Engineer: The target is an Imm33 domain-containing immunity protein from bacteria, and the sequence may be only one domain of it. Here it is: MSKKFKLRADEIKDVAKGCGGCIATDMITVHGKKVGYMYRDEPRNDMDSGWCFMWGKESEKYMDDPSNHEIYDVNTIANYSPDIVEFLDAPYGSAFERNAEGKLVEIDD
The binder is a nanobody of 115 residues, which starts as: QVQLVESGGALVQPGGSLRLSCAASGFTSIILHMRWYRQAPGKEREWVAGMFRSGIFISYEDSVKGRFTISRDDARNTVYLQMNSLKPEDTAVYYCNVRSRKSYWGQGTQVTVSS

Computed backbone of the complex, before any changes:
Amino acid sequence: MSKKFKLRADEIKDVAKGCGGCIATDMITVHGKKVGYMYRDEPRNDMDSGWCFMWGKESEKYMDDPSNHEIYDVNTIANYSPDIVEFLDAPYGSAFERNAEGKLVEIDD
Amino acid sequence: QVQLVESGGALVQPGGSLRLSCAASGFTSIILHMRWYRQAPGKEREWVAGMFRSGIFISYEDSVKGRFTISRDDARNTVYLQMNSLKPEDTAVYYCNVRSRKSYWGQGTQVTVSS
Repeated sequence: MSKKFKLRADEIKDVAKGCGGCIATDMITVHGKKVGYMYRDEPRNDMDSGWCFMWGKESEKYMDDPSNHEIYDVNTIANYSPDIVEFLDAPYGSAFERNAEGKLVEIDD
Repeated sequence: QVQLVESGGALVQPGGSLRLSCAASGFTSIILHMRWYRQAPGKEREWVAGMFRSGIFISYEDSVKGRFTISRDDARNTVYLQMNSLKPEDTAVYYCNVRSRKSYWGQGTQVTVSS
């Protein structure tokens, strides 16, 4: 309950219009890491965008703990990592990771 | 070598039960999301159920809610779909999908619900 987010609600700006909900790890919102891996798969319901965002370097133990995850508005995650915005219309099945130059690039199958 | 092997598909009567299994092996990246899909002949593949690796964010397609249960066995790296109160419209090939760094698909297992 008492997560200490890096951004307060009044610091969140509209940078990603009505994109729906997403799953993200606390490495982004609590620890301030940039999105390092993101994927879009079939949505769980009409309000879900199908996106999941993570730092990309989380340990298995970190990922196994339910309290390290939350459902957010996609706009919230875009405030933490604005470079995701250009990829938000990607089709289901898409994934992106941050390369050595620090840019999010699509992962080919 | 990544492998997903589904099993448990069978012919059953309406009202019957089946348990599908998906054994995952060869993954070098963390498994993030596990899902079941199904495809009836001449139809598009449709999502059925999903769960995030920590066992949270479990969800189901509306027509299977209350009848199907997704679960996993961490020790064996296996995903299950328990299907109860089966109906003829559940007849399909059922596919396991696993999201790791990439998305991986099994070969499918046939479920037939017929009198």
What does the site look like?

Analyst: It is rich in acids. Target residues D41, E60, D64, E97, D108 and D109 lie around a greasier surface that includes Y37, Y39, M54, M63 and I107. The starting nanobody meets it with all three CDRs and a little framework. CDR1 supplies I30, L32, H33 and R35; CDR2 runs from F52 to S59; CDR3 supplies R99 to K102. Residue numbers simply count along each chain.

Engineer: How solid is the evidence?

Analyst: All of it is computed, structures and outcomes alike; no experiment has checked any of these effects.

Engineer: The first mutant is R35Q+R53S+R99D, which touches all three CDRs. It replaces two arginines with uncharged residues and a third with an acid. What happens?

Analyst: It is expected to reduce affinity sharply, so the starting design remains the incumbent. There, R35 and R99 both form salt bridges with target D41, and R53 does so with E60 and D64. The model offers no trustworthy pose for the mutant, so its new contacts can't be read. A likely reason is charge: three positive partners vanish from an acidic site, and D99 would add a negative one.

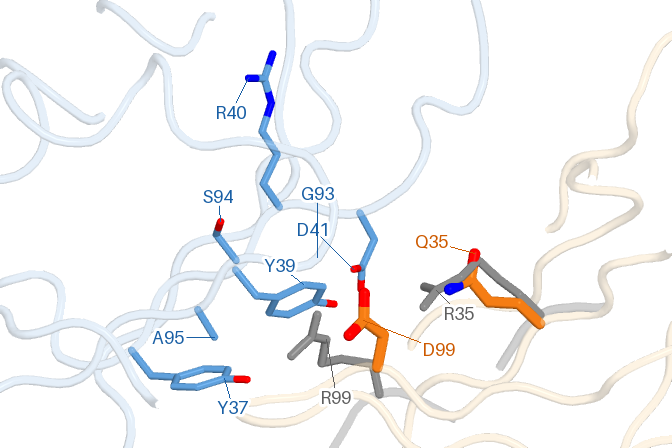
R35Q and R99D laid onto the earlier design's pose, old side chains in gray and new ones in orange, with target residues including Y39, D41 and G93 in blue. The close-ups each come from a single predicted structure, whose polar contacts are dashed; the text follows the consensus of the predictions, so the two can differ.

Engineer: Next comes I30L+F52M, one mutation in CDR1 and one in CDR2, both swapping one hydrophobic side chain for another.

Analyst: This mutant is expected to enhance affinity, and it becomes the incumbent. L30 keeps the contacts I30 had with target E60 and M63. F52 lies against I23, M63 and H69, while M52 keeps only I23. The contact list therefore doesn't explain the gain, and the two mutations can't be separated.

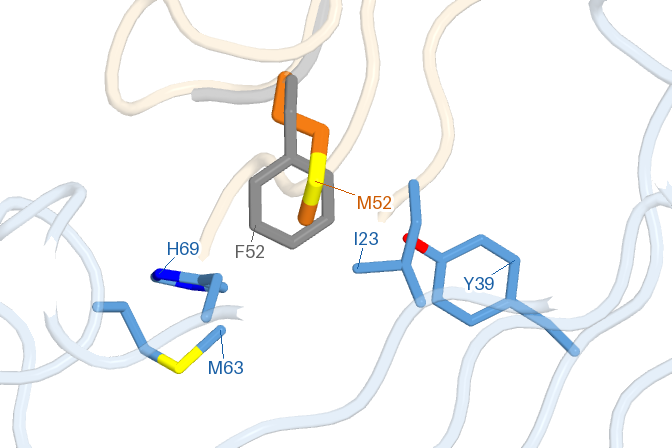
F52M, with target residues I23, Y39, M63 and H69.

Engineer: L32M+S54D+R101Y again spans the three CDRs. It changes a leucine to methionine, a serine to an acid, and an arginine to tyrosine.

Analyst: A large drop in affinity is expected, and the incumbent stays. In it, L32 sits against target Y37, Y39 and M54; S54 touches D64 and P66; and R101 pairs with E97 while lying against I107. No reliable pose exists for the mutant. Charge again offers a plausible reason, since Y101 cannot pair with E97 and D54 would bring an acid towards D64.

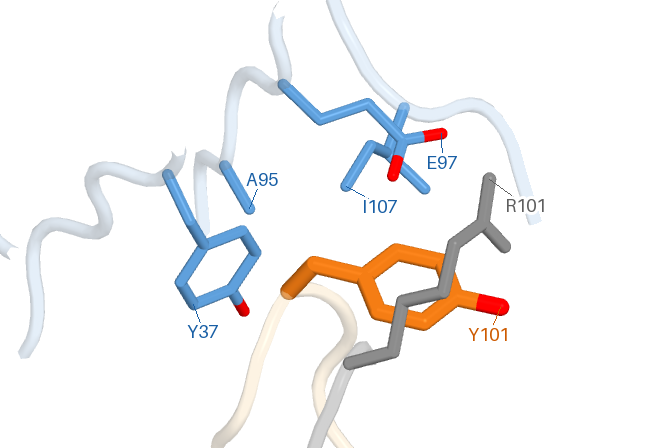
R101Y laid onto the earlier design's pose, with target residues Y37, A95, E97 and I107.

Engineer: What about L30I+R99L? It puts isoleucine back in CDR1 and a leucine in CDR3.

Analyst: It is expected to reduce affinity by a wide margin, so the incumbent holds. R99 does several jobs there: it lies against target Y39, forms a salt bridge with D41 and hydrogen-bonds to the backbone of G93. The mutant's pose is too uncertain to compare. Leucine cannot make that salt bridge, which may be the main cost, though this mutant alone can't clear L30I.

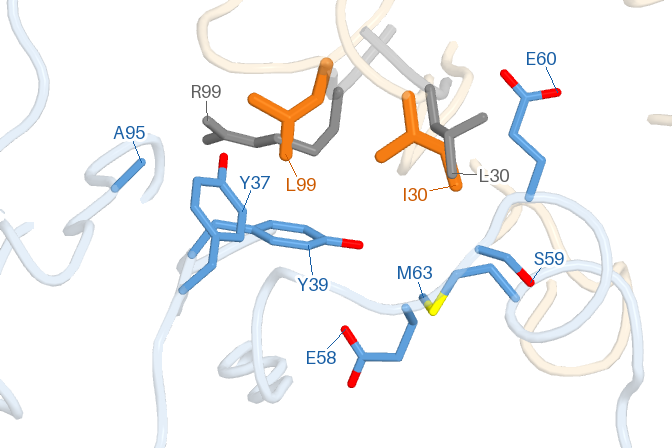
R99L and L30I, with target residues including Y39, E60 and M63.

Engineer: H33K+R101T adds a positive charge in CDR1 and removes one in CDR3. Does that balance out?

Analyst: Apparently not: affinity is expected to fall, and the incumbent is unchanged. K33 trades H33's hydrogen bond with target Y39 for a salt bridge with D41. T101 keeps the backbone hydrogen bond to Y37 and the contact with I107, but loses the salt bridge with E97. R99 also loses its hydrogen bond to G93. The lost E97 pairing probably outweighs the new one at D41.

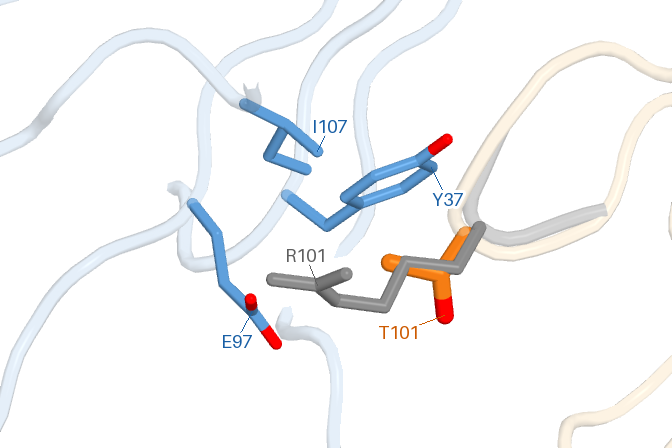
R101T, with target residues Y37, E97 and I107.

Engineer: Now L30I+S100A+K102R, with one mutation in CDR1 and two in CDR3.

Analyst: Affinity is expected to improve, and this mutant is the new incumbent. I30 still touches target E60 but no longer M63. A100 keeps the hydrogen bond to Y37, which comes from the binder's backbone and so doesn't need the serine side chain. R102 keeps the positive charge near D108 and D109, though its contacts are loose. R53 also gains contact with E60. None of this singles out the source of the gain.

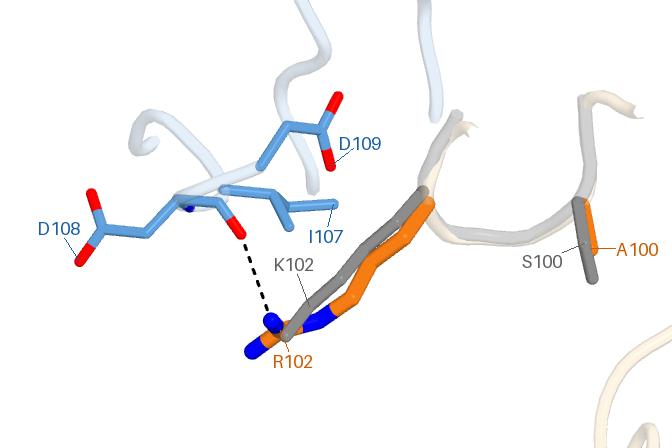
K102R and S100A, with target residues I107, D108 and D109.

Engineer: L32Y+R53Y+S54D puts two tyrosines and an acid into CDR1 and CDR2.

Analyst: It is expected to reduce affinity severely, and the incumbent remains. Y32 keeps L32's contacts with target Y37, Y39 and M54 and adds M63. Y53 forms a hydrogen bond with E60, but R53's salt bridges with E60 and D64 are gone. D54 now sits against D64. Losing a positive charge while adding a negative one beside these acids is the likely problem.

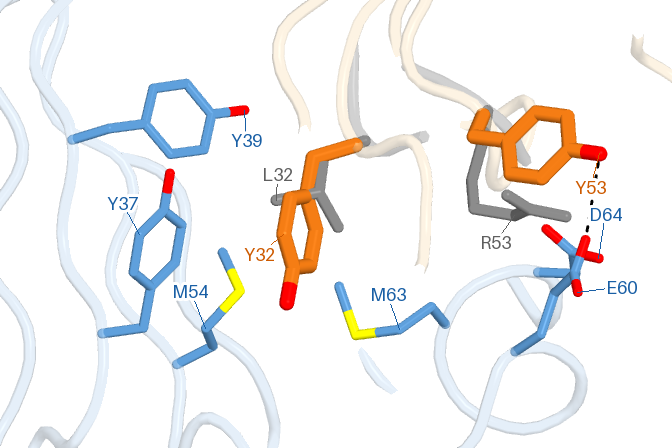
L32Y and R53Y, with target residues including Y37, M54, E60 and D64.

Engineer: L32Y comes back in L32Y+R53F+I56G, this time with a phenylalanine and a glycine in CDR2.

Analyst: A reduction in affinity is expected, plain but not drastic, and the incumbent stays. Y32 makes the same broad contacts as before. F53 only grazes target D64, with both salt bridges lost, and G56 scarcely reaches P66, where I56 covers P66 and H69. The uncharged F53 seems a poor match for two acids, although G56 may share the blame.

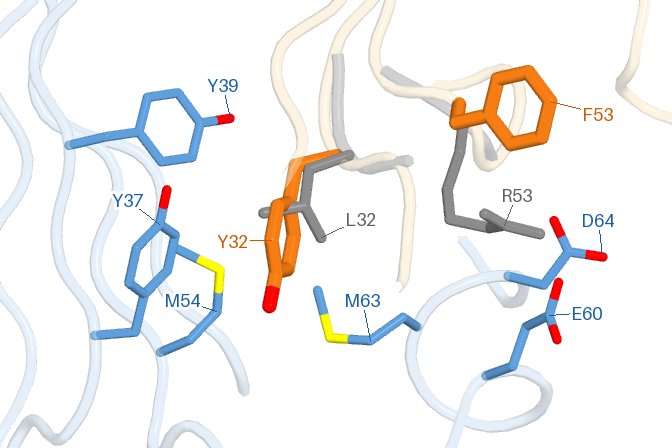
L32Y and R53F, with target residues including Y39, E60, M63 and D64.

Engineer: H33L+R99V makes both positions hydrophobic, one in CDR1 and one in CDR3.

Analyst: Affinity is expected to suffer a large loss, so the incumbent is kept. L33 rests against target Y39 and D41 but loses the hydrogen bond to Y39. V99 still touches Y39, without R99's salt bridge to D41 or its hydrogen bond to the G93 backbone. L32 also loses contact with Y37 and Y39. Valine's lack of charge is a probable cause, given D41 close by.

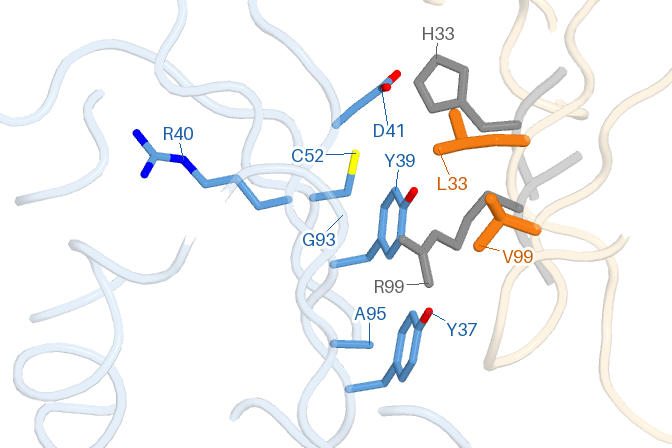
R99V and H33L, with target residues including Y39, D41 and G93.

Engineer: In R53Y+R102M, two arginines become uncharged, one in CDR2 and one in CDR3.

Analyst: This too is expected to reduce affinity, and the incumbent survives. Y53 rests against target D64 but pairs with neither D64 nor E60. M102 keeps loose contact with I107, D108 and D109, and S54 loses P66. Two positive charges are missing near acids, which fits the decline without showing which one matters more.

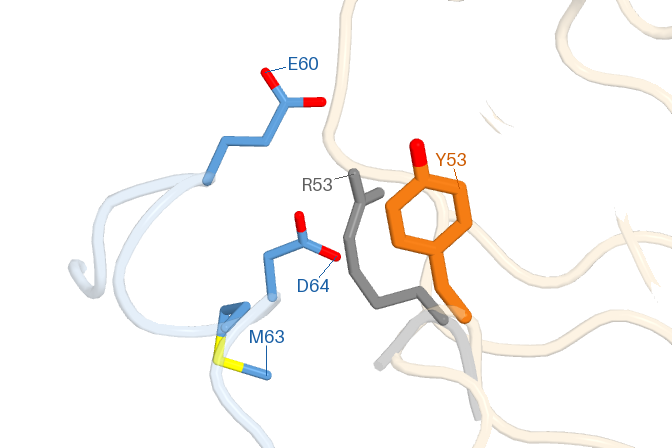
R53Y, with target residues E60, M63 and D64.

Engineer: L32T+S59D brings a smaller, polar residue into CDR1 and an acid into CDR2.

Analyst: It is expected to weaken affinity greatly, and the incumbent doesn't change. T32 gains a hydrogen bond with target Y39 and still touches M54, but loses Y37. D59 stays against R44, as S59 does, with no salt bridge seen. The backbone hydrogen bond from A100 to Y37 also disappears. Threonine probably offers too little greasy surface here.

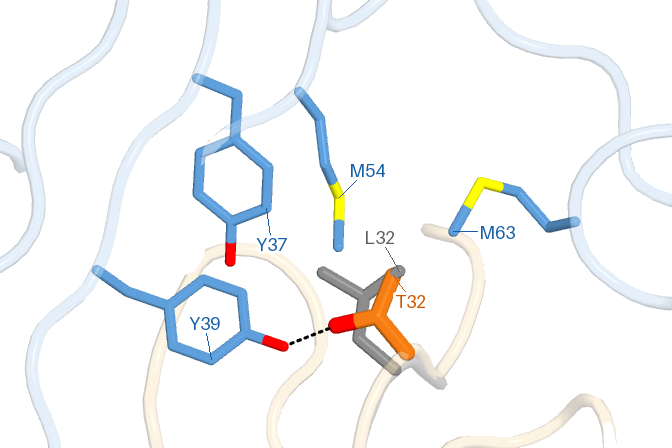
L32T, with target residues Y37, Y39, M54 and M63.

Engineer: R101K+R102D stays within CDR3: one mutation keeps the positive charge, the other reverses it.

Analyst: A steep fall in affinity is expected, leaving the incumbent in place. K101 keeps both the backbone hydrogen bond to target Y37 and the salt bridge with E97, but loses I107. D102 ends up near D109, acid facing acid, and R99 loses its salt bridge with D41. Repulsion at D109 is the simplest suspect.

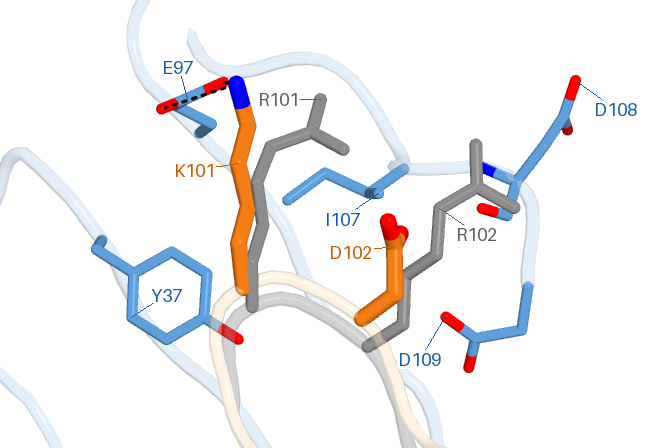
R101K and R102D, with target residues including E97, D108 and D109.

Engineer: R53K+S54Y+R101K swaps two arginines for lysines and puts a tyrosine in CDR2. The charges all survive, so what changes?

Analyst: Even so, it is expected to reduce affinity heavily, and the incumbent stays. K53 still pairs with target E60 and D64 but no longer covers M63. Y54 hydrogen-bonds with D64 and loses P66. K101 pairs with E97 without reaching I107. The lost contacts look modest beside the size of the drop, so they don't fully explain it. Positive charge alone, it seems, is not enough.

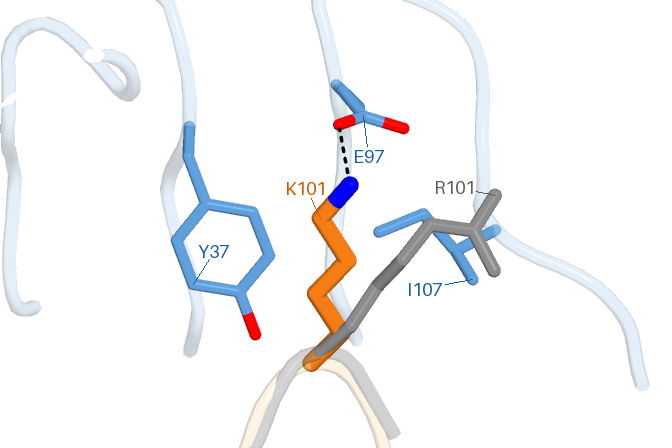
R101K, with target residues Y37, E97 and I107.

Engineer: R99P+S103W places a proline and a bulky tryptophan in CDR3.

Analyst: Affinity is expected to drop dramatically, so the incumbent is retained. R99 holds target D41, Y39 and the G93 backbone there, while S103 makes only slight contact with D109. The mutant has no dependable pose, so what W103 does is unknown. Proline certainly cannot replace arginine's charge, a likely part of the loss.

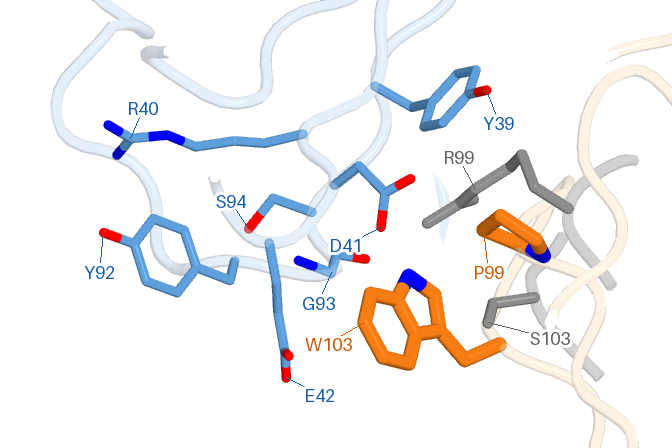
R99P and S103W, with target residues including Y39, D41 and G93.

Engineer: And L32I+R101L? One is a subtle hydrophobic swap in CDR1, the other removes a charge from CDR3.

Analyst: It is expected to reduce affinity strongly, and the incumbent stands. I32 keeps every contact L32 has with target Y37, Y39 and M54. L101 holds Y37 and I107 but gives up the salt bridge with E97. R99 also loses its hydrogen bond to G93. The missing charge at 101 is the more visible defect, though I32 isn't cleared.

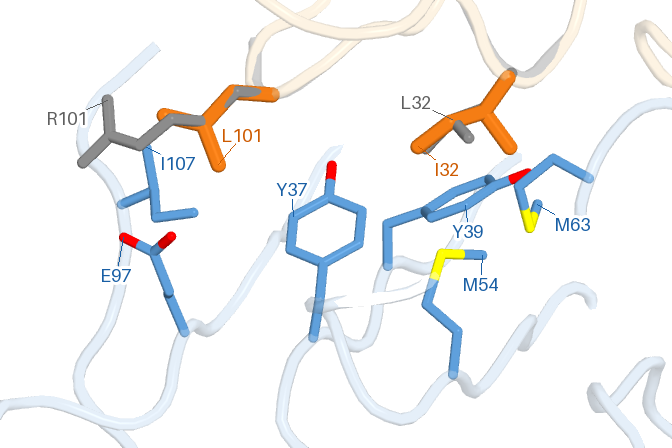
R101L and L32I, with target residues including Y37, M54, E97 and I107.

Engineer: H33S+I56A trims one side chain in CDR1 and another in CDR2.

Analyst: Affinity is expected to be enhanced, and this mutant becomes the incumbent. S33 makes only faint contact with target Y39, losing H33's hydrogen bond. A56 keeps P66 and lets go of H69. R35 swaps its salt bridge with D41 for a hydrogen bond to the E42 backbone. On balance contacts are lost, so they don't account for the gain.

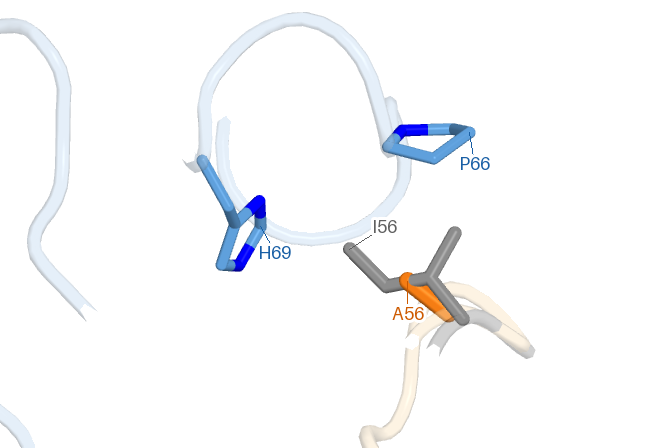
I56A, with target residues P66 and H69.

Engineer: So where does the design end up?

Analyst: This last incumbent is the best overall, with a large predicted gain in affinity over the start. It carries H33S+F52M+I56A+S100A+K102R, with I30 back to its original identity: QVQLVESGGALVQPGGSLRLSCAASGFTSIILSMRWYRQAPGKEREWVAGMMRSGAFISYEDSVKGRFTISRDDARNTVYLQMNSLKPEDTAVYYCNVRARRSYWGQGTQVTVSS

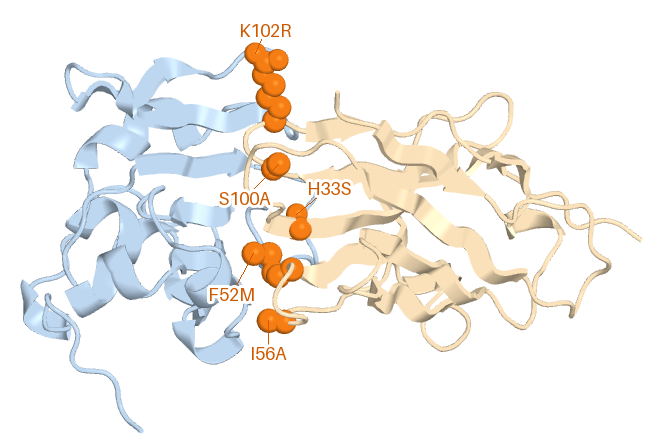
The whole final complex, with the target in pale blue, the binder in pale orange and the side chains that differ from the start as orange spheres.

Engineer: What does this target want from a binder?

Analyst: Above all, the predictions favor well-placed arginines. R53 serves target E60 and D64, R99 serves D41 and the G93 backbone, and R101 serves E97 and I107. Every mutant that changes any of them is predicted to be worse, although always alongside other mutations. Lysine at 53 and 101 keeps the salt bridges, yet appears only in mutants with large losses, so arginine is the safer choice. Position 102 also favors a positive charge near D108 and D109: arginine is in the best design, while methionine and aspartate sit in losing mutants.

Between the charges, L32 suits the patch of Y37, Y39 and M54. Methionine, tyrosine, threonine and isoleucine all occur there in weaker mutants, but none is tested alone. S54 is best left small and uncharged, since both mutants with an acid there, near D64, fare much worse.

Other positions allow more freedom. Serine at 33, methionine at 52, alanine at 56 and alanine at 100 all sit in the best design, and position 30 accepts isoleucine or leucine in improved mutants. Their separate contributions remain unknown. The main things to avoid are new acids facing the target's acids and the loss of an arginine that already has a partner.